The target is the bacterial regulatory protein LuxO.

Target sequence: MIESAASSKATVFITGESGTGKEVCAEAVHAASPRNDKPFVALNCAAIPKELIESELFGHVKGAFTGASTERQGAVELAHQGTLFLDELCEMDLDLQSKLLRFIQTGTYQKVGASKTNTVDVRFVCATNRNPWQEVQEGRFREDLYYRLHVIPVSLPPLRERGDDVLEIAHALLA

Starting minibinder: SPGRFSPRMRRLARAVLRELRRRLRGASPAYQRSAAAAVAALVELAQNAGIGEEQFRKMLEVVYRRFVARQ

Here is the predicted structure of the unmutated complex.
């Protein structure tokens, strides 16, 4: 039996500059996985105001904060039995990183403003355009979360730095 | 590693890139670079994670459809 990142539940952790194909790589991992007929949910942490990332991820109950006029499902609930892609996860603040770690470890979470524990089954793919170990050393990324997510690392160098096979492919497209 | 990315998988990636080059001729250079980067990302994943040929083919189909359909 051939081991494959696509066929396991192990987290795929992608690093690379913008435009190196991180999101498409994540979609491809999902499409080739046993979960291919289940949701693929993407959450781009850089595209969401920092104060709203927790609500987008975990959802909220009515009245959880000013402007929470209705209850909302989070990305984790929408990704149940499927794949959750966390793009630019280094944009999360340290408090949210702690909540994410507990969720990854247990499959359980609370909506913003509630104490009820909810359970889902989610496969993770994560991405960042930063150096995640440097973020750990500088105190912006939790070391324990780093080790929990850094299971199947994929480093996507810029096209200008790629090896023979990748460079040959890129030259064929750009020529 | 040498055993994880076969000559056949390399030929599949090249074929997909040839088709993308043909189909995306009218697209912006940035869009063409994004397509190249996406195929390169799948090659890196296959080399690092030990992906079989069938799974790699499915992944390439996703990339192809993503860039051709969005044009």
């Amino acid at each position: 039996m051939i081991e494959s990142a696509a066929s396991s539940k192990a987290t795929v952790f992608i690093t690379g500059e913008s435009g190196t194909g991180k999101e498409v790589c994540a979609e491809a991992v999902h499409a080739a996985s046993p979960r291919n007929d289940k949701p693929f949910v993407a959450l781009n942490c850089a595209a969401i105001p920092k104060e709203l990332i927790e609500s987008e991820l975990f959802g909220h109950v009515k009245g959880a904060f000013t402007g929470a006029s209705t209850e909302r499902q989070g990305a984790v609930e929408l990704a149940h039995q499927g794949t959750l892609f966390l793009d630019e996860l280094c944009e999360m603040d340290l408090d949210l990183q702690s909540k994410l770690l507990r969720f990854i470890q247990t499959g359980t979470y609370q909506k913003v403003g509630a104490s009820k524990t909810n359970t889902v089954d989610v496969r993770f793919v994560c991405a960042t355009n930063r150096n995640p170990w440097q973020e750990v050393q500088e105190g912006r990324f939790r070391e324990d979360l780093y080790y929990r997510l850094h299971v199947i690392p994929v480093s996507l160098p810029p096209l200008r730095e790629r090896g023979d096979d990748v460079l040959e492919i890129a030259h064929a497209l750009l020529a | 590693s040498p055993g994880r990315f076969s000559p056949r998988m390399r030929r599949l990636a090249r074929a997909v890139l040839r088709e993308l080059r043909r189909r995306l001729r009218g697209a912006s250079p940035a869009y063409q670079r994004s397509a190249a980067a996406a195929v390169a990302a799948l090659v890196e994943l296959a080399q690092n994670a030990g992906i079989g040929e069938e799974q790699f083919r499915k992944m390439l189909e996703v990339v192809y459809r993503r860039f051709v359909a969005r044009q």

Every structure and outcome here is a computed prediction, with nothing measured in a lab.

The first trial is V62Q, in the binder's third helix. Taken on its own, it appears to disfavor predicted binding. The valine rests against the target's A28 and A31, while the glutamine variant has no reliable modelled placement. A longer, polar side chain may be a poor match for these small, nonpolar neighbors. The valine stays.

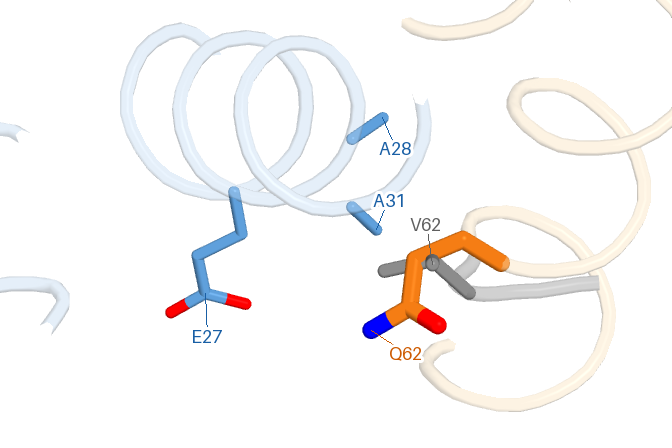
V62Q beside target E27, A28 and A31, with the old side chain in gray, the new one in orange and target residues in blue. In every panel, a dashed line is a polar contact in that particular model; the text follows the consensus of the predictions, so the two can differ.

Farther along that helix, F67M is predicted to leave binding about as it is. Phenylalanine and methionine both lie against target V24, and binder K58 picks up a contact with target A32. A flexible hydrophobic side chain seems able to stand in for the ring, but with no clear gain, the edit is not kept.

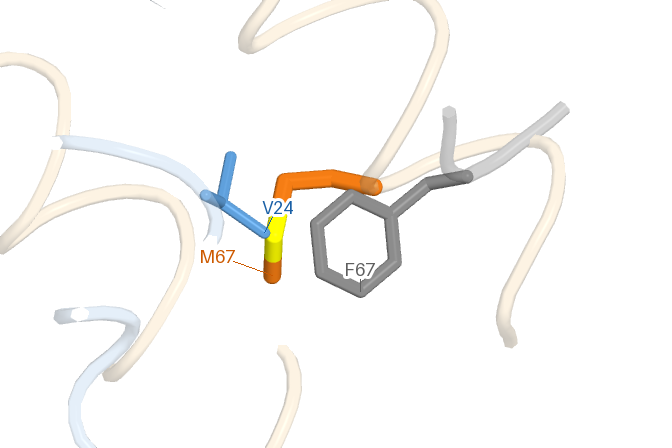
F67M next to target V24.

N48K, in the second helix, is predicted to be favorable for binding. Asparagine only grazes target P153, whereas lysine donates a hydrogen bond to its backbone, probably thanks to its longer reach. Binder A37 also gains contact with target L156, and binder L45 with target V12. This variant becomes the best design so far.

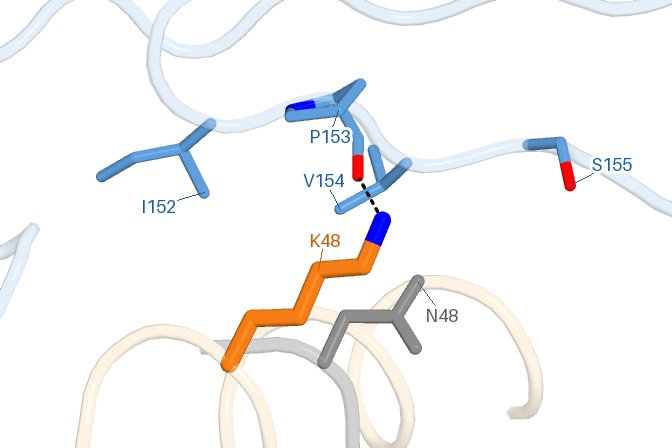
N48K alongside target I152, P153, V154 and S155.

Given S34F, early in the second helix, the variant is expected to fall short of the best design so far in binding LuxO. The serine has no consistent partner, and phenylalanine reaches target G19, but binder A37 loses target L156. Making room for the ring may disturb the packing a turn away. The edit is dropped.

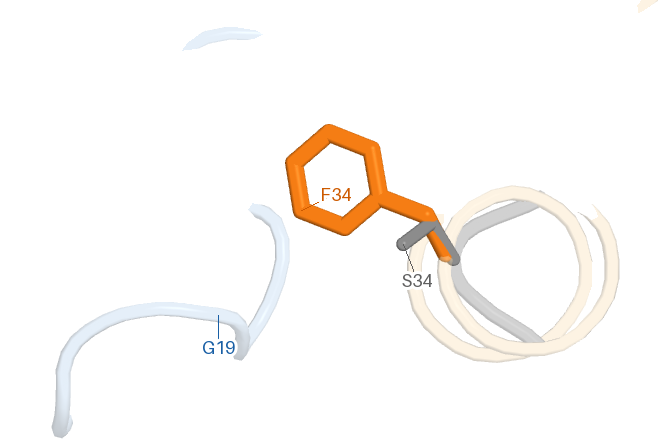
S34F near target G19, with the old binder laid onto the new pose.

Next door, R33L likely makes for a looser binder than the best design so far, according to the prediction. Both side chains lean on target L159, but binder A37 again parts from target L156. Arginine's length or charge may matter here, though the contacts don't settle which. The arginine is retained.

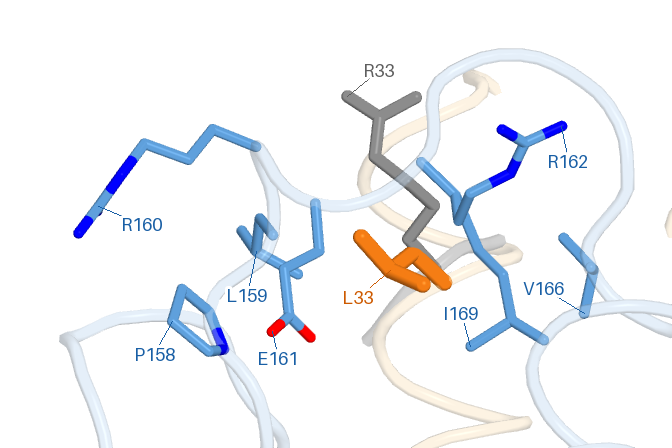
R33L with target P158 through R162, V166 and I169.

Taken alone, E44F in the second helix appears to work against modelled binding. Glutamate touches target V154 and hydrogen-bonds to the backbone of S155. Phenylalanine cannot make that bond and settles against target L156 and P157 instead. The binder shifts, gaining contacts with target L173 and V24 but losing the K48 hydrogen bond and the packing that came with it. Those backbone bonds probably help hold the helix in place, and E44 stays.

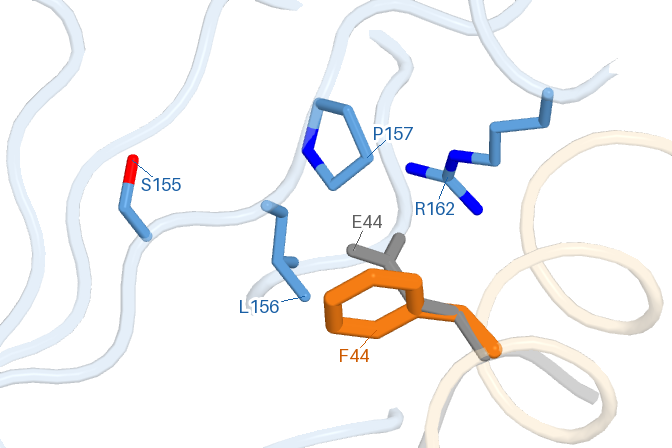
E44F by target S155, L156, P157 and R162, with the old binder laid onto the new pose.

In the binder's third helix, V63I weakens predicted binding. Valine just brushes target V24 and A28, and the larger isoleucine makes fuller contact with V24. The contacts don't explain why this fares worse, and the edit is set aside.

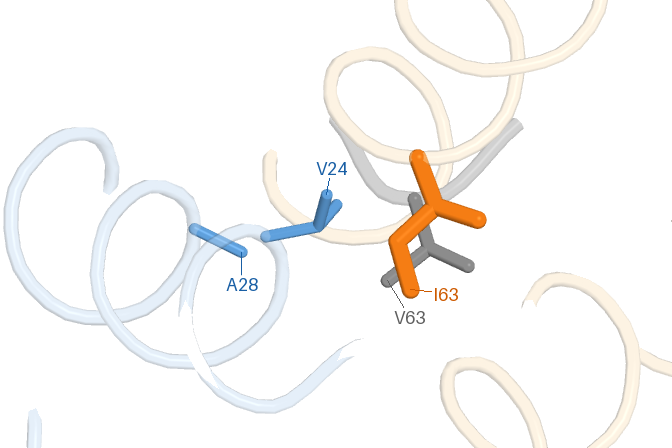
V63I facing target V24 and A28.

L42P, in the second helix, is computed to be unfavorable for binding. Leucine lightly touches target C25 and A28, while proline keeps no lasting contact. Elsewhere, binder A41 and Q55 gain packing, while A37 and L45 lose some. Proline lacks the backbone hydrogen a helix relies on, so distortion may add to the cost of removing the leucine. The edit is discarded.

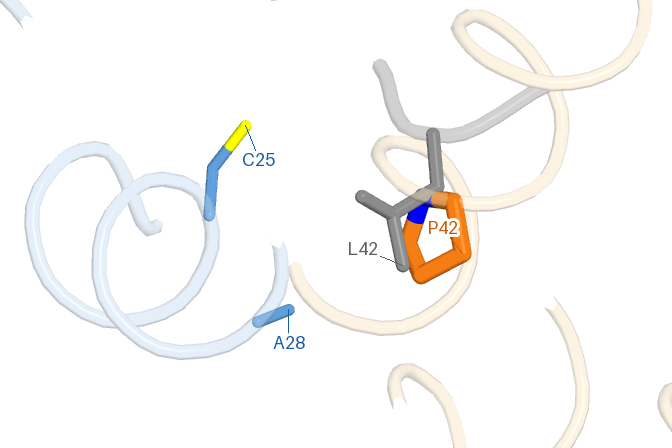
L42P opposite target C25 and A28.

With M9Q, in the first helix, the variant is expected to roughly equal the best design so far in binding. Neither side chain engages the target consistently, which may be why the swap matters little, despite some reshuffled contacts elsewhere. The methionine remains.

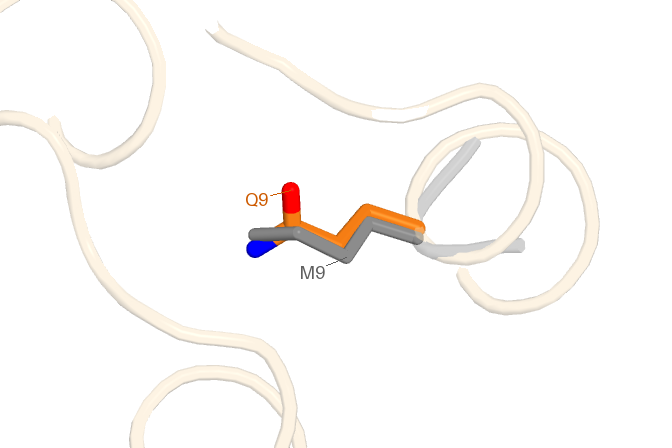
M9Q, with no target residue close enough to be drawn.

L42T likely loosens modelled binding relative to the best design so far. Like proline, threonine gives up leucine's light touch on target C25 and A28, and binder A37 loses target L156. Since both replacements fare worse, the position seems to prefer a longer hydrophobic side chain that sits comfortably in a helix. The leucine stays.

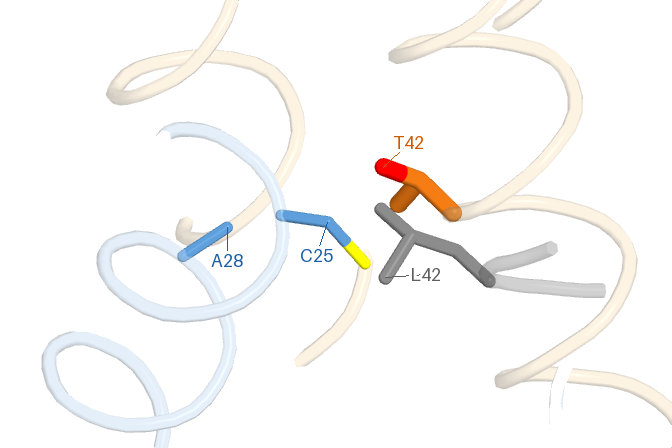
L42T beside target C25 and A28.

On its own, A13F in the first helix appears to disfavor predicted binding. Alanine tucks against target L174, yet the much larger phenylalanine finds no stable partner. The binder moves, gaining contacts with target V24, V29 and A32. Meanwhile, its L17 loses target A170, its A37 loses target L156, and its E44 loses the backbone hydrogen bond. The ring may simply not fit the original arrangement, and it is not kept.

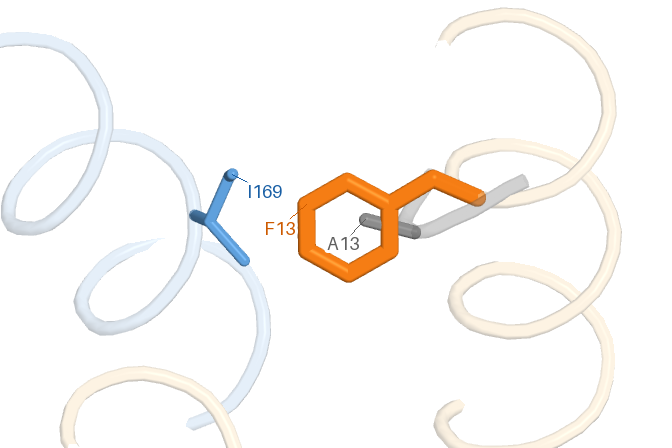
A13F near target I169, with the old binder laid onto the new pose.

In the middle of the second helix, A38F is predicted to weaken binding sharply. Alanine sits just within reach of target G21, C25 and L156. With phenylalanine, the binder can no longer be placed with confidence, which suggests there is too little room here for a ring. The alanine is retained.

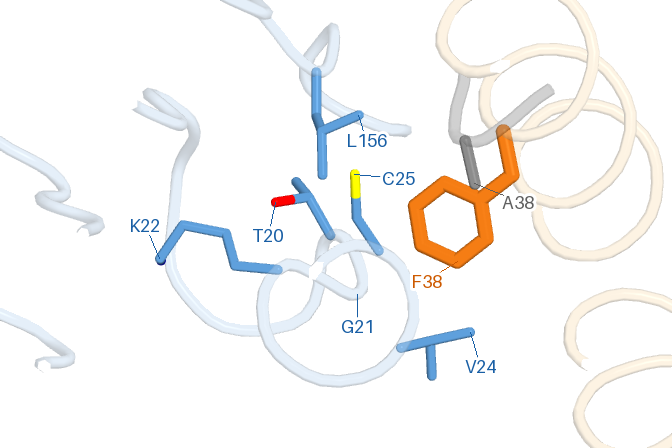
A38F among target T20, G21, K22, V24, C25 and L156.

A30R, near the start of the second helix, is favorable for predicted binding. Alanine makes no regular contact, but arginine hydrogen-bonds to the backbone of target S18 and lies against L159. As at binder position 48, a long side chain with a hydrogen-bond donor at its tip seems to bridge a gap. A30R joins N48K in the best design so far.

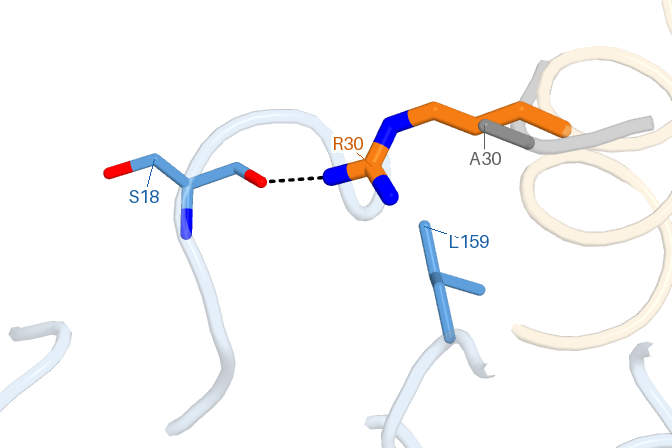
A30R with target S18 and L159.

Given A41G, also in the second helix, the variant is expected to surpass the best design so far in binding. Alanine presses on target L156, while glycine only skims V154 and L156. Binder A37 trades target L156 for T20, and binder L42 firms up against target C25. Glycine usually costs a helix some stability, but removing the methyl group may let this one seat better. The edit is carried forward.

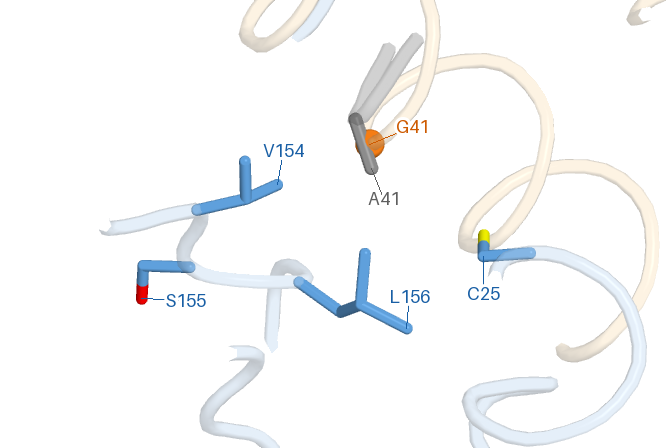
A41G near target C25, V154, S155 and L156.

One position earlier, A40L likely gives a tighter binder in the prediction than the best design so far. Alanine contacts target P157 and A170. Leucine keeps both and extends to L159 and L174, apparently filling out a hydrophobic patch. In the first helix, binder R14 gains a hydrogen bond to the backbone of target H171 and contact with A175, and binder L20 meets target L167. Binder R30 and I51 lose their packing against target L159 and A6, respectively. The edit is kept.

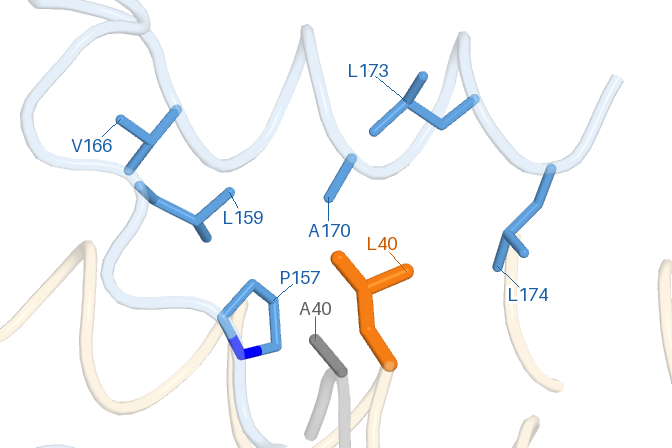
A40L amid target P157, L159, V166, A170, L173 and L174.

The best design overall combines A30R, A40L, A41G and N48K. It is predicted to bind far better than the starting design, and its interface is modelled with confidence.

Final sequence: SPGRFSPRMRRLARAVLRELRRRLRGASPRYQRSAAAAVLGLVELAQKAGIGEEQFRKMLEVVYRRFVARQ

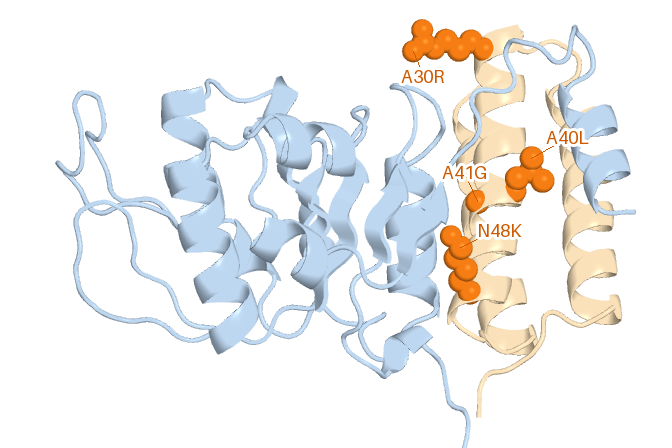
The whole final complex, with LuxO in pale blue, the binder in pale orange and the side chains that differ from the start as orange spheres.

Against LuxO, the predictions favor a second helix that combines hydrophobic packing with hydrogen bonds to the target's backbone. Binder leucines supply the packing: L40 on the patch around target P157 and A170, L42 on target C25 and A28, and L45 on target V12 and V154. The long polar side chains of binder R30, E44 and K48 reach the target backbone at S18, S155 and P153, respectively. Arginine is preferred to leucine at binder position 33, while positions 38 and 41 do best small, as alanine and glycine.

The other helices extend the interface. In the first, binder L17 and L20 cover target A170 and L167, R14 hydrogen-bonds to target H171, and R21 forms salt bridges with target D165 and E168, though none of these is tested by an edit. In the third, nonpolar M59, V62, V63 and F67 line the target helix around V24 and A28, and binder R66 pairs with target E27.

The predictions disfavor phenylalanine at binder positions 13, 34, 44 and especially 38, along with proline or threonine at 42, glutamine at 62 and even isoleucine at 63. They favor added size where it appears to fill open hydrophobic space or reach a backbone partner without displacing the binder.